Scientist: The site on this bacterial nucleotidyltransferase is largely helical, with greasy and aromatic side chains lying among charged ones. How does a minibinder cover the greasy parts without leaving polar groups buried and unpaired?

The target sequence is: MSRAGTKYIEVHMALDLSGLEKAVKSFEEAVDYSNNLPENIAADIVRDSVIQRFEYTYELGWKLLQRWIKLNIGPEEAEPRTKKDLFRLAAKKNLIDDPSPWFEFSEARNQVARTYNEKNAKYVYDVAIKFLPAVKVLLKELEQNND

The starting binder is: MSAAEYLRELLAALRGTRGETLRFYDVLAELDDDGGEESRRRRAEAEAYLERNDRELLDLMRRAHEAAAREEARR

Predicted structure:
Amino acid sequence: MSRAGTKYIEVHMALDLSGLEKAVKSFEEAVDYSNNLPENIAADIVRDSVIQRFEYTYELGWKLLQRWIKLNIGPEEAEPRTKKDLFRLAAKKNLIDDPSPWFEFSEARNQVARTYNEKNAKYVYDVAIKFLPAVKVLLKELEQNND
Amino acid sequence: MSAAEYLRELLAALRGTRGETLRFYDVLAELDDDGGEESRRRRAEAEAYLERNDRELLDLMRRAHEAAAREEARR
């Protein structure tokens, strides 16, 4: 049962967000380098660095989101049948703005795991660029609801 | 070192550390934050590895960028 007027205020959970904080900072730096390439740098290697940091930051981000739900809502709600349902709940709880981009992030992550080729790498890189501002929102919301 | 040499080192490091990096991020995502001594030790180990590896990879990227700028200026 939810409590009237006491939504997220009295949750003093001990989520350790320092790992996600460092991952987001590192990911942002890699994206900045990829946006400012000198003409004589091989862009595909720099893009691979961005893609791998997307992979790690996404995994840590959604798993910490799941931990937040487990601690603050309940273990059953933290184990939905699909990741889409997890992201819908996260949006309902105002931890993310919109679940639909997160469906795309999840698909891009799966494609990195299945196959690697230049078309997939370019697609995943483009998605990773969108992921950076989205995961910064998630980090901020987790921080505000962790204190 | 040239920009190309730094980029080859970056690629080798990305490939060589990917498995361990993913494993340590899984540790960070799955550890209970129960304040136990073992949990703190495993978390500290993962964070130390990830911080060092991250710094090394970003440093290679930065050095490649700086080397590329020097090479462009020589032309």
């Amino acid at each position: 049962m939810s409590r009237a007027g006491t939504k997220y205020i009295e949750v003093h959970m001990a989520l350790d967000l320092s790992g996600l904080e460092k991952a987001v900072k590192s990911f942002e730096e890699a994206v900045d380098y990829s946006n400012n390439l000198p003409e004589n740098i091989a862009a595909d290697i720099v893009r691979d660095s961005v893609i791998q940091r997307f992979e790690y930051t996404y995994e840590l981000g959604w798993k910490l989101l799941q931990r937040w739900i487990k601690l603050n809502i309940g273990p059953e709600e933290a184990e939905p049948r699909t990741k889409k349902d997890l992201f819908r709940l996260a949006a309902k709880k105002n931890l993310i703005d919109d679940p639909s981009p997160w469906f795309e992030f999840s698909e891009a992550r799966n494609q990195v795991a299945r196959t690697y080729n230049e078309k997939n790498a370019k697609y995943v890189y483009d998605v990773a660029i969108k992921f950076l501002p989205a995961v910064k929102v998630l980090l901020k919301e987790l921080e505000q609801n962790n204190d | 070192m040239s920009a190309a040499e730094y980029l080859r080192e970056l690629l080798a490091a990305l490939r060589g550390t990917r498995g361990e990096t993913l494993r340590f991020y899984d540790v960070l995502a799955e550890l209970d934050d129960d304040g136990g001594e073992e949990s703190r030790r495993r978390r500290a180990e993962a964070e130390a590895y990830l911080e060092r590896n991250d710094r090394e990879l970003l440093d290679l990227m930065r050095r490649a960028h700086e080397a590329a700028a020097r090479e462009e200026a020589r032309r």

Colleague: It lays two helices, joined by a loop, across the site. All the structures and outcomes here come from modelling, and none has been checked by experiment.

Scientist: Take the binder mutations L7M and L14K. In the first helix, L7 rests on the target's I41, A42 and I45, and L14 on its D48, S49 and Q52.

Colleague: The predicted effect is negative, and the mutant has no reliable placement. Lysine may sit poorly in a partly covered spot, but the two mutations can't be separated.

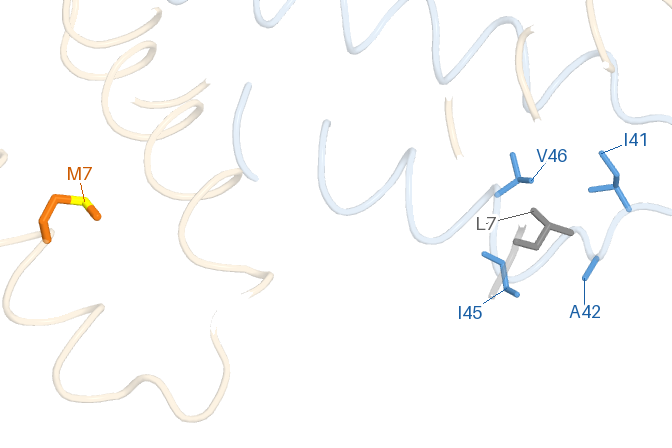
L7M is overlaid on the starting pose near target I41, A42, I45 and V46, with the old side chain gray, the new one orange and target residues blue. Here and below, any dashes link polar atoms that lie close in one sampled model; the text goes by what most predictions agree on, which may be fewer bonds.

Scientist: What about L14Q with R18K? Binder R18 forms a salt bridge with the target's E55.

Colleague: This pair is expected to help greatly, and it becomes the current lead. Q14 hydrogen-bonds to the target's S49 and still lies against Q52, while K18 keeps the salt bridge. An amide plausibly suits that polar patch better than leucine, though either mutation could be responsible.

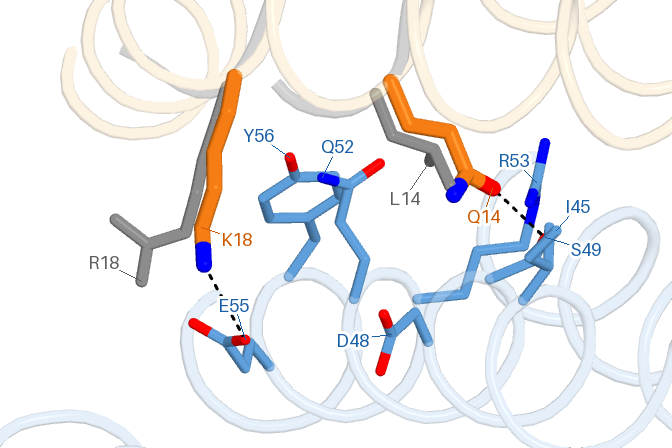
L14Q and R18K appear with target D48, S49, Q52, E55 and Y56.

Scientist: And R8Y with D32L? Binder R8 has no lasting partner on the target, while D32, in the loop, pairs with the target's K70.

Colleague: They are expected to hurt badly, leaving the binding mode uncertain. Leucine cannot make that salt bridge, but this mutant alone doesn't tell us which mutation matters.

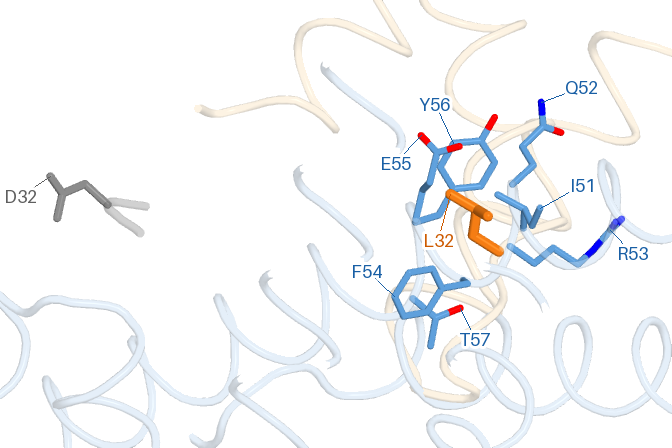
D32L is overlaid on the lead's pose, with target residues I51 through T57 drawn.

Scientist: In the binder's second helix, L58 lies against the target's S26, E29 and R53. What does L58E do?

Colleague: Its predicted effect is strongly negative. The binder adopts a different pose, in which E58 has no consistent contact. Although the target's R53 might seem an inviting partner, glutamate probably loses leucine's nonpolar fit and is repelled by the target's E29.

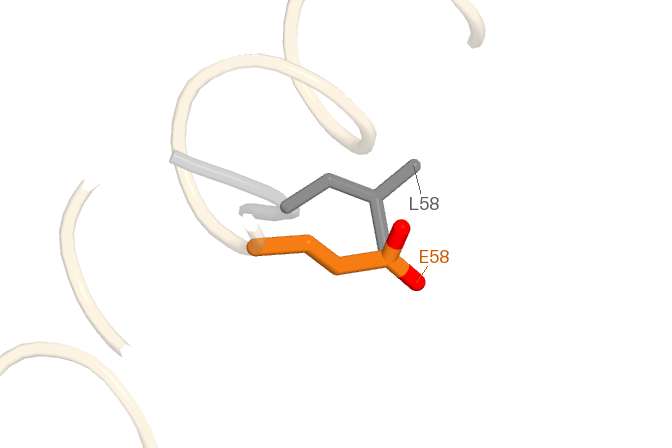
L58E is shown with the old binder overlaid on the new pose and no target residue near enough to draw.

Scientist: Binder A4 makes no regular contact with the target. How does A4M fare?

Colleague: It is expected to hurt. M4 reaches the target's A42, while the distant link between binder D32 and target K70 disappears. The contacts offer no clear explanation, but they show that reaching more surface need not improve a design.

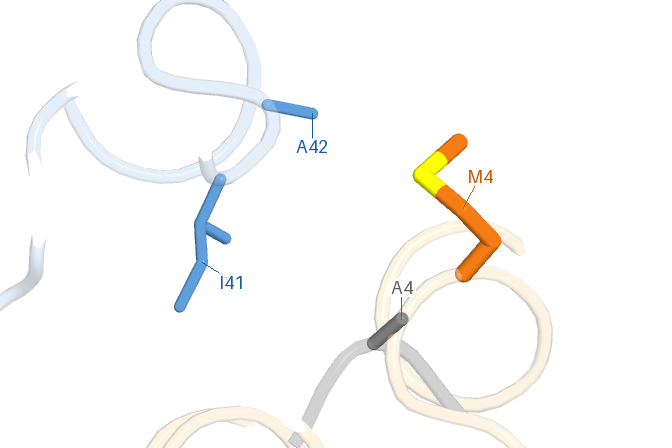
A4M is seen beside target I41 and A42.

Scientist: Suppose L7M is paired with R62F. Binder L7 covers the target's I41, A42 and I45, and R62 leans on its Y33.

Colleague: The effect is predicted to be very negative. M7 keeps I41 and I45 but loses A42, and F62 only grazes Y33, so the rings don't form a useful stack. Both positions seem to fit less closely, and the binder's loop loses contact with the target's Q66 and K70.

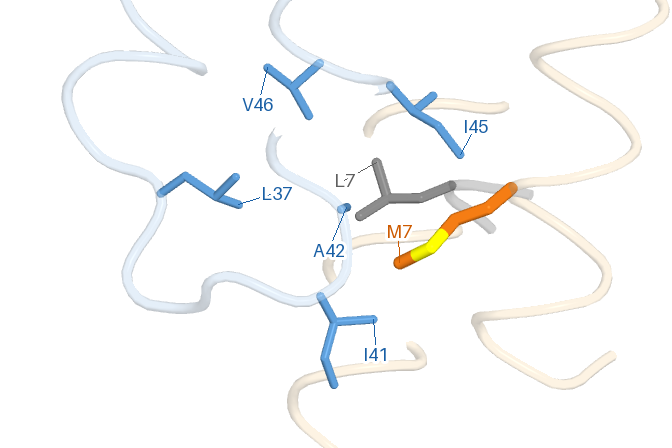
L7M is drawn with target L37, I41, A42, I45 and V46.

Scientist: What happens with R8Y alone, at that binder position with no lasting target contact?

Colleague: It is expected to hurt severely, with no dependable pose. R8Y is therefore enough to account for the earlier setback, and D32L remains unjudged. The contacts don't reveal why; perhaps arginine supports the binder's own fold.

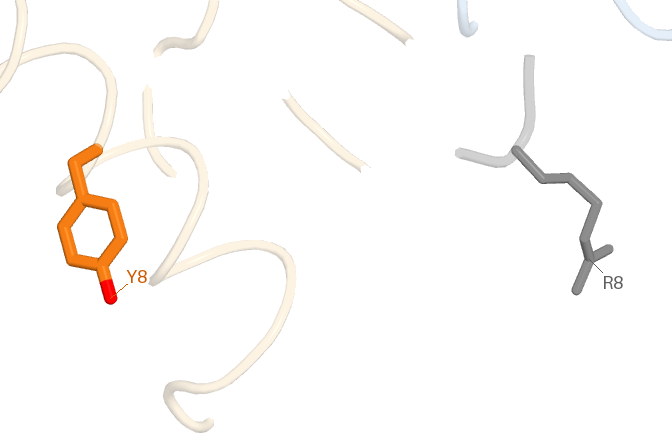
R8Y is overlaid on the lead's pose, with no target residue within drawing range.

Scientist: Binder T21 sits against the target's Y56. What about T21D?

Colleague: The prediction is a large negative effect. D21 hydrogen-bonds to the target's Q52 but gives up Y56, and the binder loses polar links to the target's S26, R67 and K70. Threonine's methyl group probably suits the ring better than a carboxylate, which is costly to strip of water.

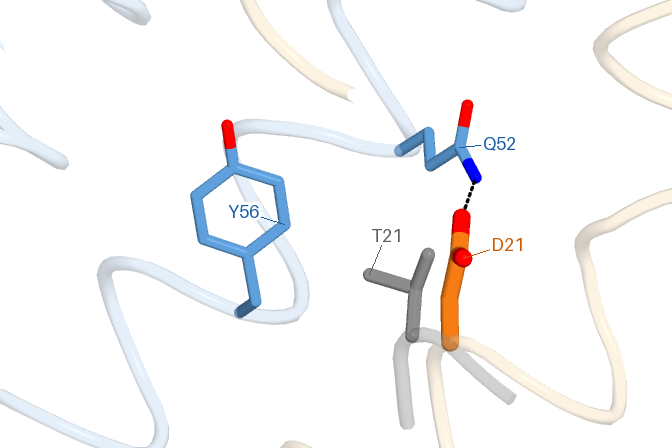
T21D is shown next to target Q52 and Y56.

Scientist: Consider Q14Y with R62W. Binder Q14 hydrogen-bonds to the target's S49 and touches Q52, while R62 meets its Y33.

Colleague: Together they are expected to hurt a great deal, and no trustworthy arrangement emerges. The bulky rings may crowd the interface, or the loss of glutamine's hydrogen bond may matter. Neither mutation is isolated.

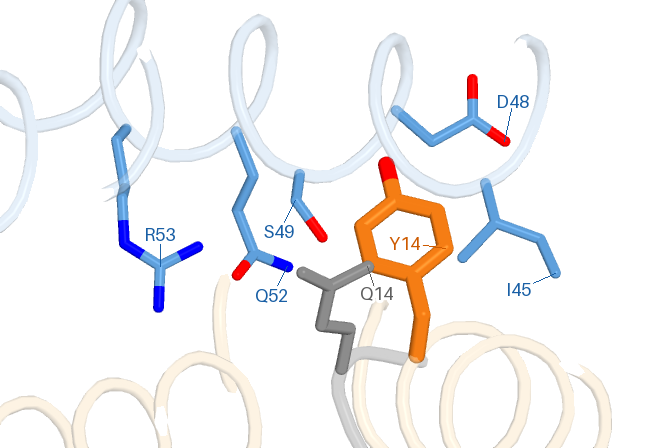
Q14Y appears among target I45, D48, S49, Q52 and R53.

Scientist: In the current lead, binder H65 also touches the target's Y33. What does H65F do?

Colleague: The predicted effect is positive, so F65 joins Q14 and K18 in the current lead. It nestles among the target's Y33, L37, P38, I41 and V46, and binder M61 and A68 gain contact with V46 and I41 respectively. A wholly nonpolar ring likely suits this greasy pocket better than histidine, enough to outweigh some lost contacts at the binder's loop.

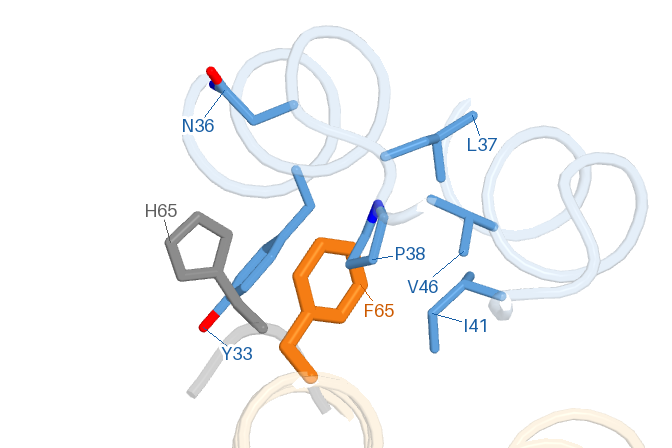
H65F is drawn with target Y33, L37, P38, I41 and V46.

Scientist: How about L28D with R62E? Binder L28 brushes the target's G19 and L60, and R62 now only skims its Y33.

Colleague: This mutant is expected to hurt substantially, and its placement is unresolved. Aspartate favors helices less than leucine and suits a greasy neighbor poorly, but the charge reversal at binder position 62 could also be responsible.

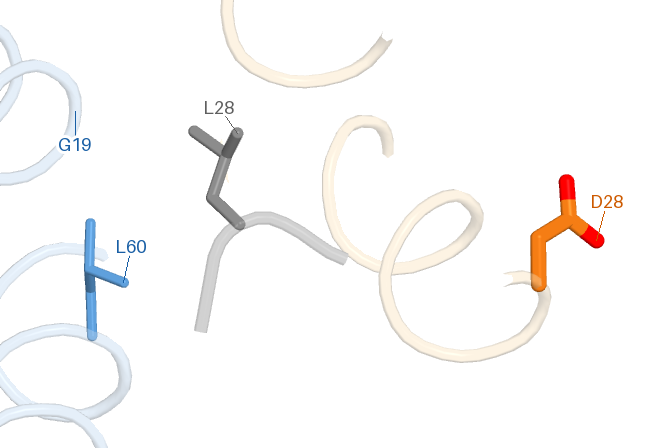
L28D is overlaid on the lead's pose near target G19 and L60.

Scientist: And L31F with A64S? The backbone of binder L31 hydrogen-bonds to the target's R67, and A64 lightly touches its I41.

Colleague: Here the predicted effect is sharply negative, without a credible pose. A larger side chain might distort the loop that presents that backbone, or serine might weaken the helix. The contacts can't decide between them.

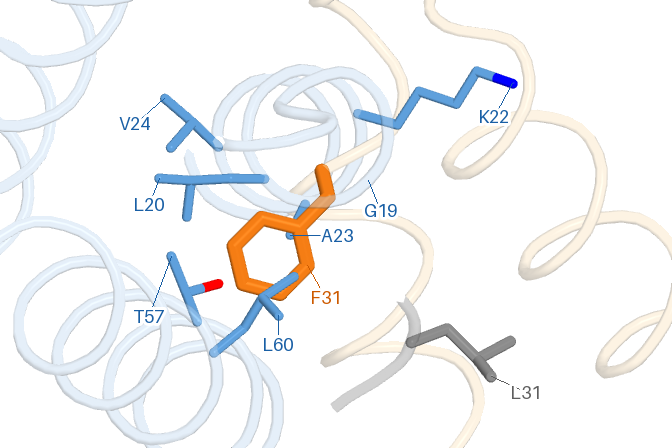
L31F is overlaid on the lead's pose, with target G19, L20, K22, A23, V24 and L60 among the residues drawn.

Scientist: Near the binder's C-terminus, E72 just reaches the target's N40. What does E72R do?

Colleague: It is expected to hurt considerably, and the complex has no well-defined arrangement. Such a marginal contact does not explain so large an effect.

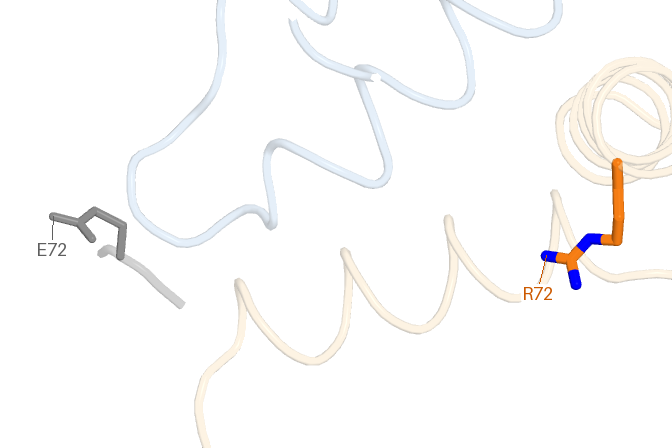
E72R is overlaid on the lead's pose, with no target residue close enough to show.

Scientist: Take E30D with F65A. Binder E30 has a glancing contact with the target's R67, and F65 fills the pocket between its Y33 and I41.

Colleague: A strongly negative effect is predicted. D30 gains a salt bridge to the target's K63, but A65 retains only L37, and binder A68 loses the target's N40 and I41. Emptying the pocket is the likely cause, consistent with the gain from H65F, although E30D may contribute.

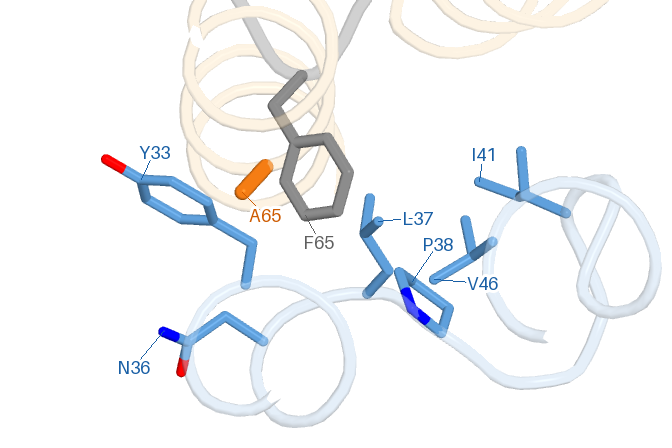
F65A is shown with target Y33, L37, P38, I41 and V46.

Scientist: What of D26N with A64G? Binder D26 forms a salt bridge with the target's K63, and A64 sits at the edge of its I41.

Colleague: They are expected to hurt markedly, and the binder finds no convincing position. Asparagine removes the charge that pairs with lysine, and glycine tends to loosen a helix. Either could account for it.

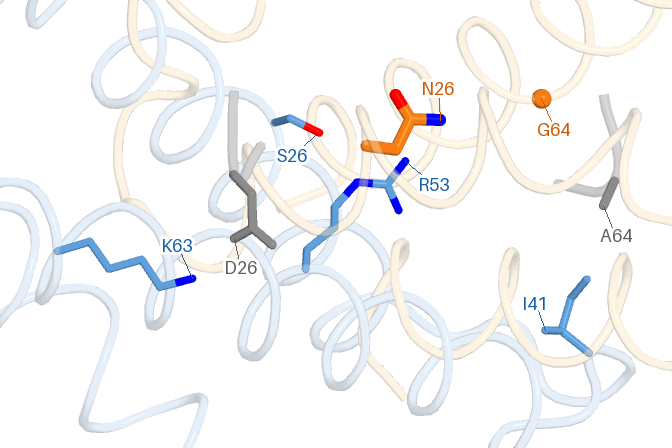
D26N and A64G are overlaid on the lead's pose with target S26, I41, R53 and K63.

Scientist: And L7E with R43K? Binder L7 lies over the target's I41, A42 and I45, and R43 pairs with its D16.

Colleague: The predicted effect is heavily negative. K43 preserves the salt bridge, whereas E7 keeps only I45. That suggests the trouble is a charge on a greasy patch, though the pairing leaves this unproven.

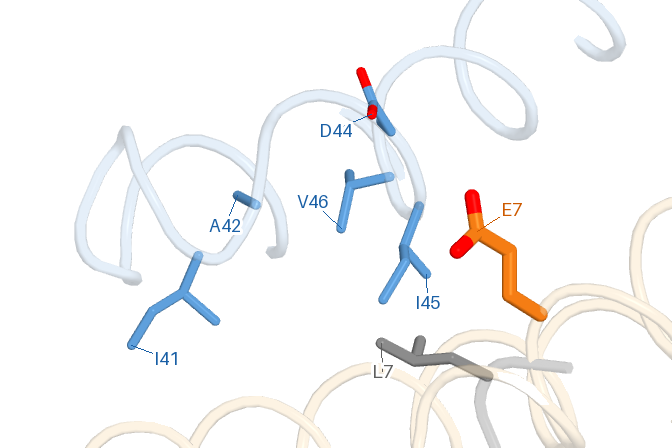
L7E appears beside target I41, A42, D44, I45 and V46.

Scientist: What if E72R comes with S39T? Binder S39, in the second helix, has no persistent target contact, and E72 has only that faint one with the target's N40.

Colleague: The combination is expected to help, and it becomes the current lead. R72 lies against N40 and hydrogen-bonds to it, while binder E71 loses its own bond there. Salt bridges appear from binder R15 to target D48 and from binder E30 to target K63. T39 still has no regular partner. Since E72R alone is unfavorable in the same design, its effect evidently depends on S39T, for reasons the contacts don't show. There is no mutant with S39T alone.

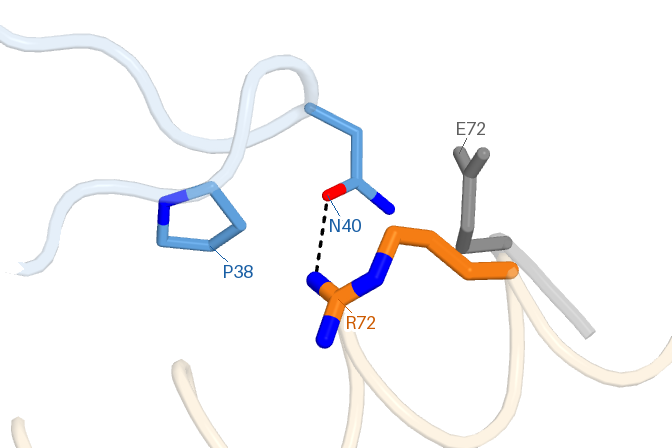
E72R is drawn with target P38 and N40.

Scientist: Which design comes out best overall?

Colleague: That one, carrying L14Q, R18K, S39T, H65F and E72R. Its interface is modelled with confidence, and the predicted effect relative to the start is strongly positive.

Its sequence is: MSAAEYLRELLAAQRGTKGETLRFYDVLAELDDDGGEETRRRRAEAEAYLERNDRELLDLMRRAFEAAARERARR

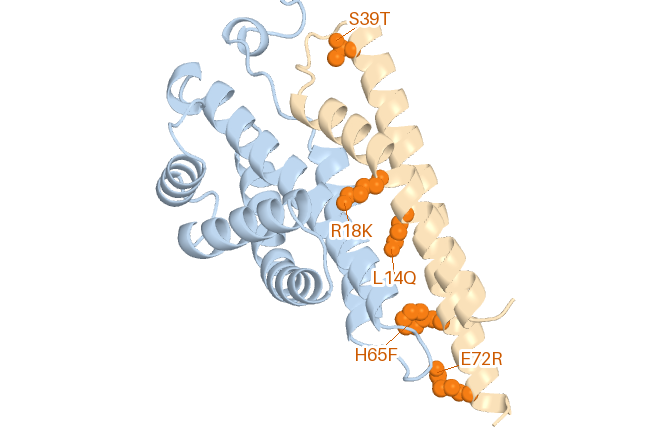
The whole final complex shows the target in pale blue, the binder in pale orange and the side chains that differ from the start as orange spheres.

Scientist: So what does this target want from a binder?

Colleague: The predictions favor nonpolar cover for its greasy surfaces. That means phenylalanine at binder position 65 in the target's Y33 pocket, with M61 alongside, and leucines at 7, 10 and 11 over the target's I45. Binder L58 covers the target's S26, E29 and R53, while binder T21, L22 and Y25 gather around its Y56.

At the polar patches they favor complementary partners: glutamine at binder position 14 for the target's D48 and S49, and lysine at 18 for its E55, which are supported as a pair. The modelled interface also joins binder D26 to target K63, binder R43 to target D16, binder D54 to target R53, and the binder's loop to target R67. Arginine at binder position 72 is favored only in company with T39.

The predictions argue against acidic residues at binder positions 21 and 58, tyrosine at 8 and methionine at 4. Less certainly, since these come from paired mutations, they discourage a charge at 7, a small residue at 65, and aromatic rings at 14 or 62. An extra contact is a poor trade if it disturbs the fit of the two helices.